# Mutations in a minibinder against a Lactobacillus DUF2507 domain-containing protein

The target was a DUF2507 domain-containing protein from Lactobacillus.

Target sequence: MKDNQEHLYFLNSLYRDCILPQILGTDDQDILYWAGKHVSRQYDLSDIDELPEFFDMAEFGTLKILKQKKHSALFELSGQTVSDRLDSGSEEFSLESGIIAECIERQTQTPTEASATINPKNHTVQITAQSD

Starting minibinder: SSFKFSKKLEEKLKDLDEFFFEHFTPKEIAKILLEDLGLSILEILVFLGKAAEEYAKEYNRKEIPEEFREYFKEILYEVFKIIEREEEEEQ

Computed backbone of the complex, before any changes:
């Protein structure tokens, strides 16, 4: 019996971490960060509390809001999708960072940027957002 | 909508395979994906990846020939141009 989840997982990993970087070239992180901001606008993500459900639906991973302050927020991204990507050597999480940055910028009406830090031992990614 | 390639989305993508890339320019493809099929940016990124994967399978490698890489990148840039133009018009 074929498992559709295994095929979707495989396709996403091959596409996201092998094929898409070949298409986008050296600008891939900037392009994906920009695309993430547009994803946030297309799906009308303007409340930080909407992000965990969206990340689960899109299979980006399990997103936890670890800390939220007036000018910053800290997130942890984990789960099987993240673990598989990290095991294959990926360090690119600019799409997720752009989604988060734009969501917070729209919520606060304050310029916001985000970046990712990988913790390969724990198979997690920390995403830090900073607002002006 | 779902990002897991719902059965309906996969059926739409099947209909566009053989003549799609041979008969349309990157700009026309971008318009079809956004306007006729109503795909989101994420769905378009997945579509291009799936199209590239199918092409790579025919060449028995993960590698995509350079001319096809540029072709797919041009489609994506045309998508971005359409989206940016529409956002500017709404302001």
């Amino acid at each position: 019996m074929k498992d559709n989840q295994e095929h979707l997982y495989f396709l996403n990993s091959l596409y996201r971490d092998c094929i898409l970087p070949q298409i986008l070239g050296t600008d891939d992180q900037d392009i994906l960060y920009w695309a993430g901001k547009h994803v946030s606008r297309q799906y009308d993500l303007s409340d930080i509390d909407e992000l965990p459900e969206f990340f689960d639906m899109a299979e980006f991973g399990t997103l936890k809001i670890l800390k939220q302050k007036k000018h910053s927020a800290l997130f942890e991204l984990s789960g099987q999708t993240v673990s598989d990507r990290l095991d294959s050597g990926s360090e690119e999480f600019s799409l997720e960072s752009g989604i988060i940055a734009e969501c917070i910028e729209r919520q606060t009406q304050t310029p916001t940027e985000a970046s990712a830090t990988i913790n390969p031992k724990n198979h997690t990614v920390q995403i830090t957002a900073q607002s002006d | 909508s779902s990002f897991k390639f719902s059965k309906k989305l996969e059926e739409k993508l099947k209909d566009l395979d053989e003549f799609f890339f041979e008969h349309f320019t990157p700009k026309e493809i971008a318009k079809i994906l956004l306007e006729d099929l109503g795909l989101s940016i994420l769905e378009i990124l997945v579509f291009l990846g799936k199209a590239a994967e199918e092409y790579a399978k025919e060449y028995n490698r993960k590698e995509i020939p350079e001319e096809f890489r540029e072709y797919f990148k041009e489609i994506l840039y045309e998508v971005f141009k359409i989206i940016e133009r529409e956002e500017e018009e709404e302001q």

All structures and binding outcomes were predicted computationally, not measured at the bench.

## Step 1: S40R and Y77W

Combining S40R, in a loop, with Y77W, in helix 4, was predicted to be neutral. Neither this variant nor the starting design docked reliably, and the start remained the current lead.

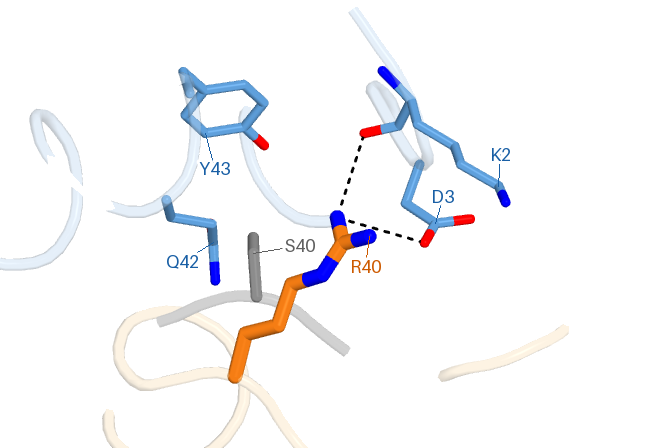
S40R near target K2, D3, Q42 and Y43, with the old side chain gray, the new one orange and target residues blue. Dashes in these pictures mark polar contacts in a single prediction; the text follows the consensus of the predictions, so the two can differ.

## Step 2: F72I and E87Q

The helix 4 mutations F72I and E87Q made little difference in silico and were dropped. Removing an aromatic ring and a negative charge left the binding mode unresolved.

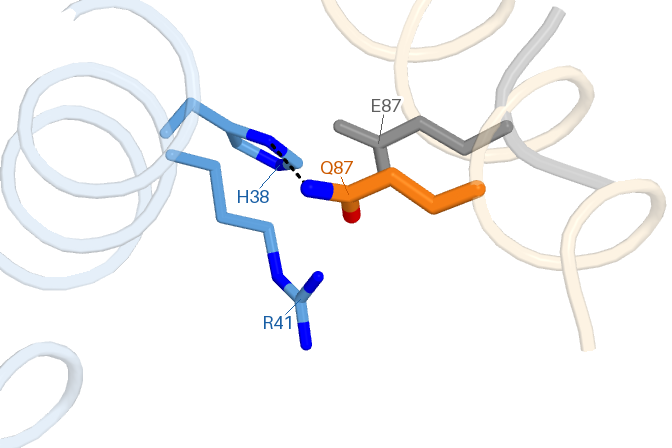
E87Q with target H38 and R41.

## Step 3: L45R and L48E

L45R and L48E, in helix 3, were expected to hurt and were discarded. No dependable pose explained why, although charges generally substitute poorly for leucines that need to be buried.

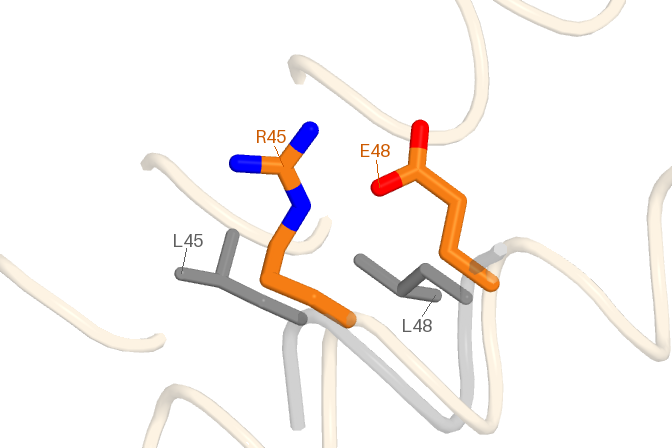
L45R and L48E, with the old binder overlaid on the new pose and no target residue close enough to draw.

## Step 4: K4Y and F72Y

The loop mutation K4Y, with F72Y in helix 4, was predicted to be neutral. A pose did emerge, with Y4 grazing target E59 and Y72 resting against target I23, but the lead was unchanged.

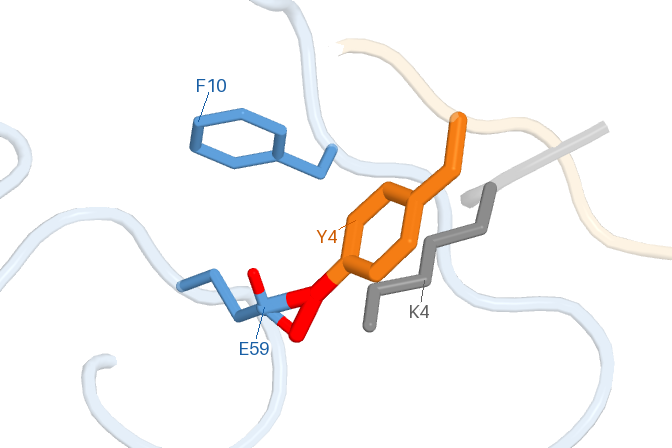
K4Y near target F10 and E59, with the old binder overlaid on the new pose.

## Step 5: L42G

L42G underperformed in silico and was rejected. Docking stayed uncertain, but glycine removes a hydrophobic side chain and may also have loosened helix 3.

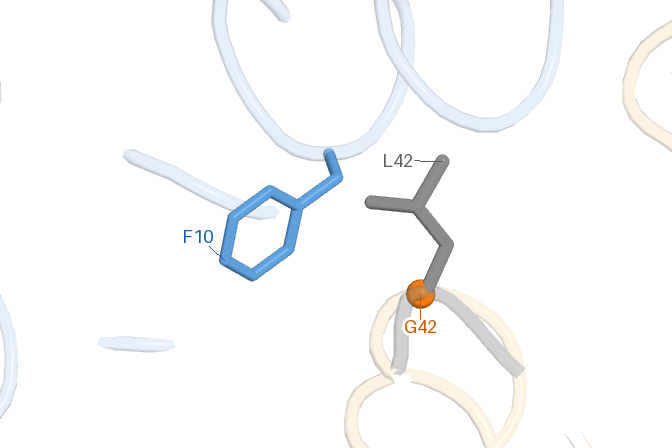
L42G near target F10, with the old binder overlaid on the new pose.

## Step 6: K4R and L76R

Together, K4R and L76R were predicted to be deleterious and were not kept. With no reliable pose, the cause was unclear, though charging a helix 4 leucine was the more drastic change.

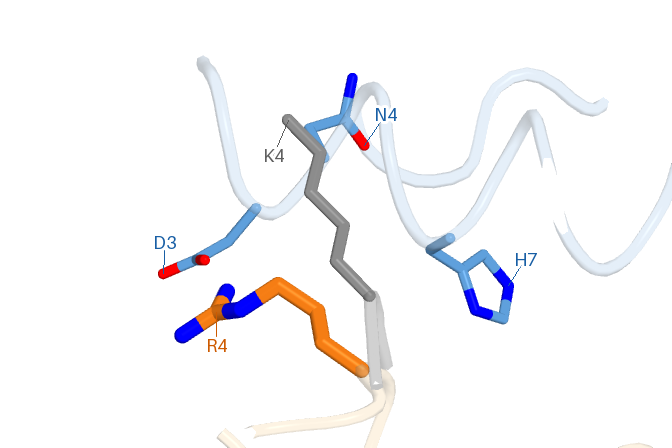
K4R near target D3, N4 and H7, with the old binder overlaid on the new pose.

## Step 7: L45K

L45K was expected to hurt and was set aside. Again no pose settled, but this lone mutation, in line with step 3, suggested that position 45 tolerated positive charge poorly.

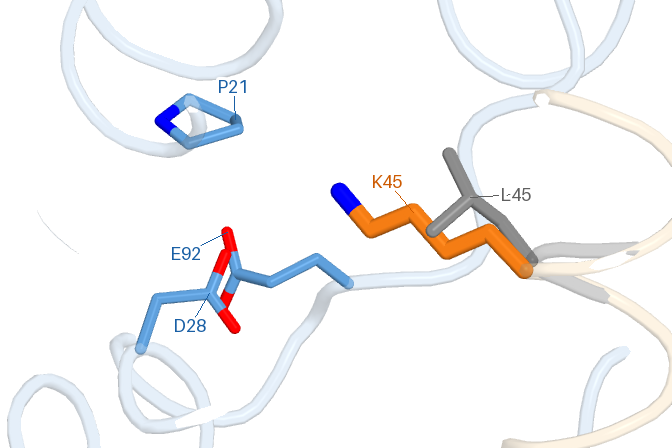
L45K near target P21, D28 and E92, with the old binder overlaid on the new pose.

## Step 8: K4W and G49S

K4W with G49S outperformed the start in silico and became the current lead. The complex now had a defined pose, with S49 in helix 3 against target Y15, while W4 made no consistent contact. Serine may have steadied the helix while remaining small enough to fit, but neither mutation was tested alone.

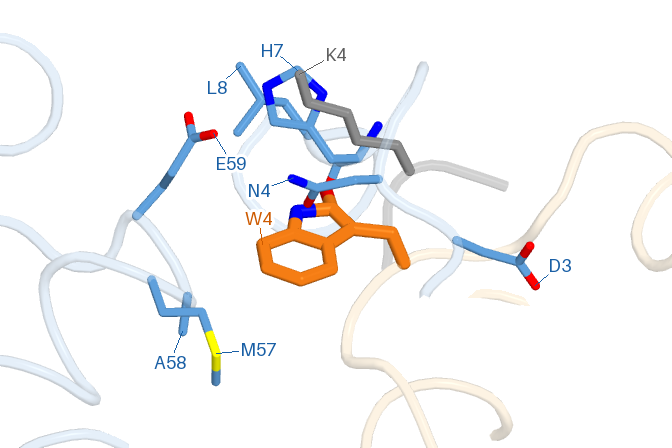
K4W near target H7, M57, A58 and E59, with the old binder overlaid on the new pose.

## Step 9: S49R and R69M

S49R and R69M were predicted to be strongly deleterious and were rejected. In the lead, S49 met target Y15, and R69 in helix 4 lay along target Q22 and I23; the variant no longer docked convincingly. Arginine may have been too large for position 49, although losing R69 could also have been responsible.

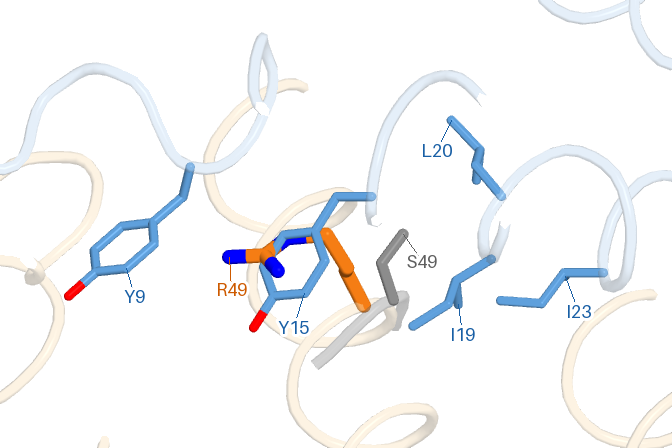
S49R near target Y15, I19, L20 and I23, with the variant overlaid on the earlier pose.

## Step 10: F80R

F80R, in helix 4, was predicted to be highly beneficial and was carried forward. F80 had contacted target I31 and W34, whereas R80 contacted only W34. Binder I41 also reached that tryptophan, while binder K73 lost its hydrogen bond to the backbone of target L24. A flexible chain may have fitted beside W34 better than a rigid ring, letting the surrounding interface settle.

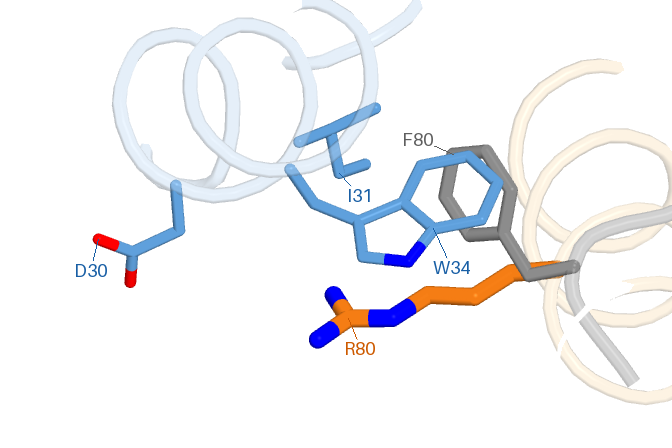
F80R with target D30, I31 and W34.

## Step 11: E63K and R80M

E63K and R80M left predicted binding about the same and were not adopted. Loop position 63 only brushed target Q22 with either charge. M80 kept the contact with target W34 and added I31. Binder L76 also reached I31, and binder K50 and K73 gained hydrogen bonds to target Y15 and the L24 backbone, respectively. Positive charge at position 80 therefore seemed dispensable.

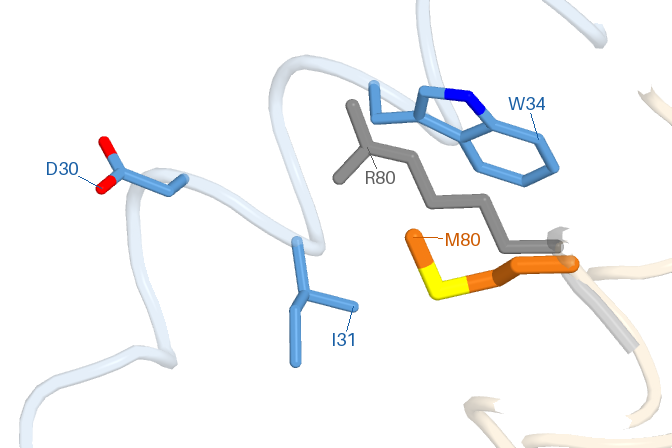
R80M with target D30, I31 and W34.

## Step 12: E53Y and Y77F

E53Y and Y77F were expected to help, and both entered the current lead. In helix 3, Y53 retained the glutamate's contacts with target L14, Y15 and I19 but not its hydrogen bond to Y15. F77 still met target I31 and now packed against D27 instead of hydrogen-bonding to it. Binder K73 gained contact with target I23 and recovered its bond to the L24 backbone. Better nonpolar packing plausibly outweighed the lost hydrogen bonds, though the mutations' contributions were not separated.

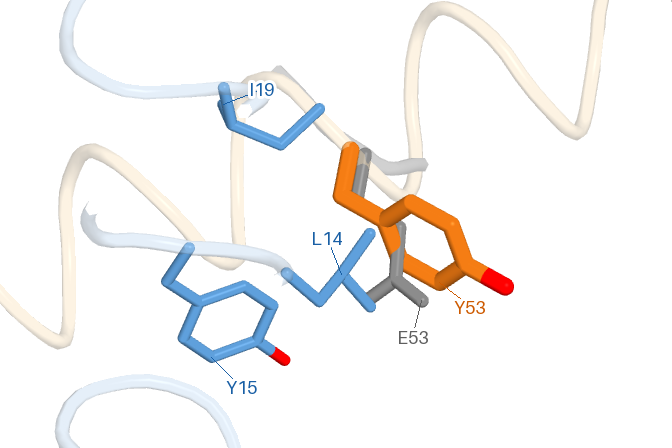
E53Y with target L14, Y15 and I19.

## Step 13: F5Y and A52F

The predicted effect of F5Y with A52F was neutral, so the lead stood. Loop residue 5 moved from target H7 to L8, L11 and Y15, and its backbone hydrogen-bonded to target N12. In helix 3, F52 added target I19 to alanine's contact with I23. However, binder Y53 lost target Y15, and binder I64 lost its packing and backbone hydrogen bond with target Q22, so gains and losses apparently cancelled.

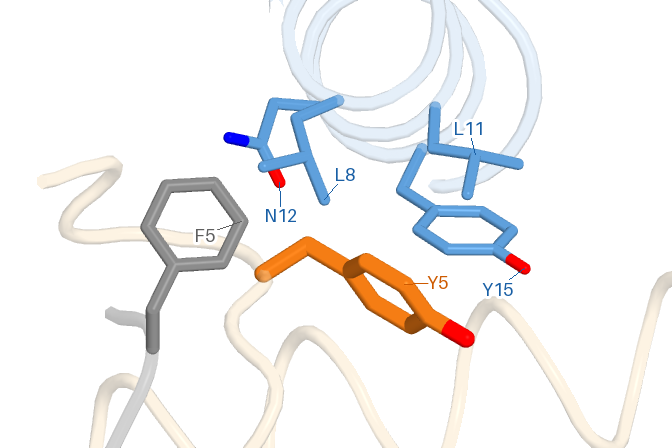
F5Y with target L8, L11, N12 and Y15, with the old binder overlaid on the new pose.

## Step 14: A52V and K73R

A52V with K73R underperformed the lead in silico and was discarded. V52 touched target I19 as well as I23. R73 still packed against target I23 and L24, but lost lysine's salt bridge to D27 and hydrogen-bonded to the backbone of I23 instead of L24. Binder L45, F72 and F77 lost target L20, I23 and I31, respectively. Either mutation could have disturbed this closely fitted region.

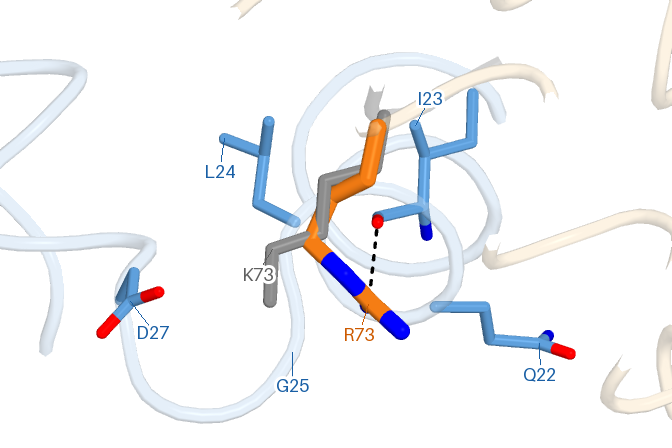
K73R with target Q22, I23, L24, G25 and D27.

## Step 15: F3L

F3L was neutral in silico and was not retained. Leucine in this loop contacted the same target residues as phenylalanine, Y43, F54, M57 and A58, suggesting that the site needed hydrophobic bulk more than aromaticity.

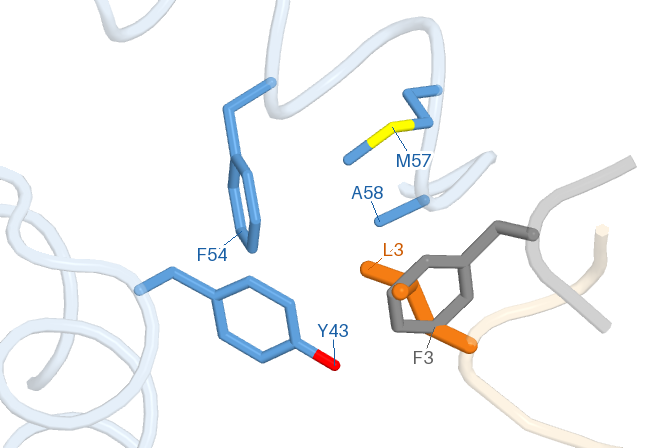
F3L with target Y43, F54, M57 and A58, with the old binder overlaid on the new pose.

## Step 16: L13H and R80Y

L13H with R80Y was expected to hurt severely and was rejected. Position 13, in helix 1, had no persistent target contact before or after. Y80 stayed against target W34 but lost the salt bridge that R80 made with target D30 in the current lead. New contacts from binder R69 to the target Q22 backbone and from binder E87 to target R41 did not compensate. The result fitted an aromatic ring being unfavorable at position 80, although H13 may have disturbed the binder's fold.

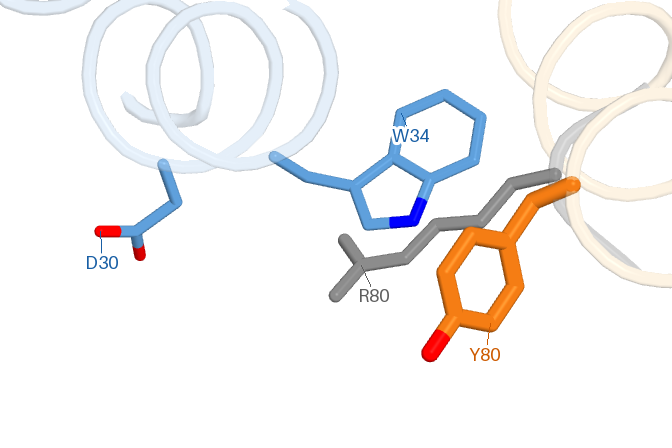
R80Y with target D30 and W34.

## What the target wants from a binder

The best design, from step 12, carried K4W, G49S, E53Y, Y77F and F80R. It far outperformed the start in silico and had a confidently modelled interface.

Final minibinder: SSFWFSKKLEEKLKDLDEFFFEHFTPKEIAKILLEDLGLSILEILVFLSKAAYEYAKEYNRKEIPEEFREYFKEILFEVRKIIEREEEEEQ

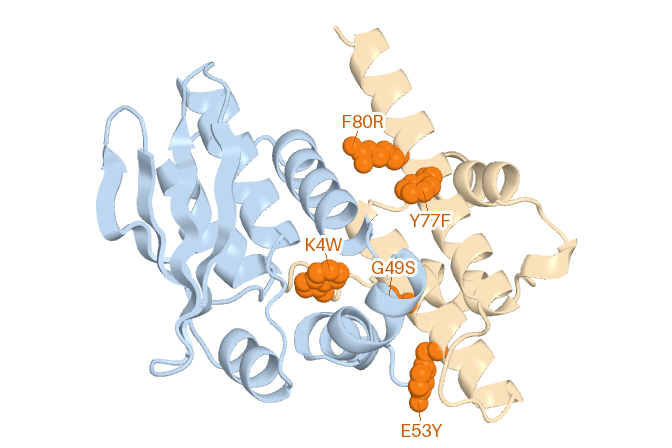
The final complex, with the target pale blue, the binder pale orange and side chains differing from the start as orange spheres.

The predictions favored a largely hydrophobic face on binder helices 3 and 4. L42 met target V39 and L95, L45 met F10 and L20, Y53 met L14, Y15 and I19, L76 met L24, and F77 met I31. Small S49 sat against target Y15. In the N-terminal loop, position 3 accepted phenylalanine or leucine, and W4 now contacted target H7 and L11.

Polar contacts bordered this face. Binder K73 paired with target D27 and the L24 backbone, the I64 backbone with target Q22, and E87 with target H38 and R41. Beside target W34, the models favored a long, flexible residue at position 80: arginine, which could reach D30, or methionine.

Among single mutations, the predictions argued against glycine at 42, lysine at 45 and phenylalanine at 80. More tentatively, because they were tested only in pairs, they discouraged arginine at 49, 73 or 76 and tyrosine at 80. Enlarging A52 added contact with target I19, but each time other contacts were lost and no predicted gain followed.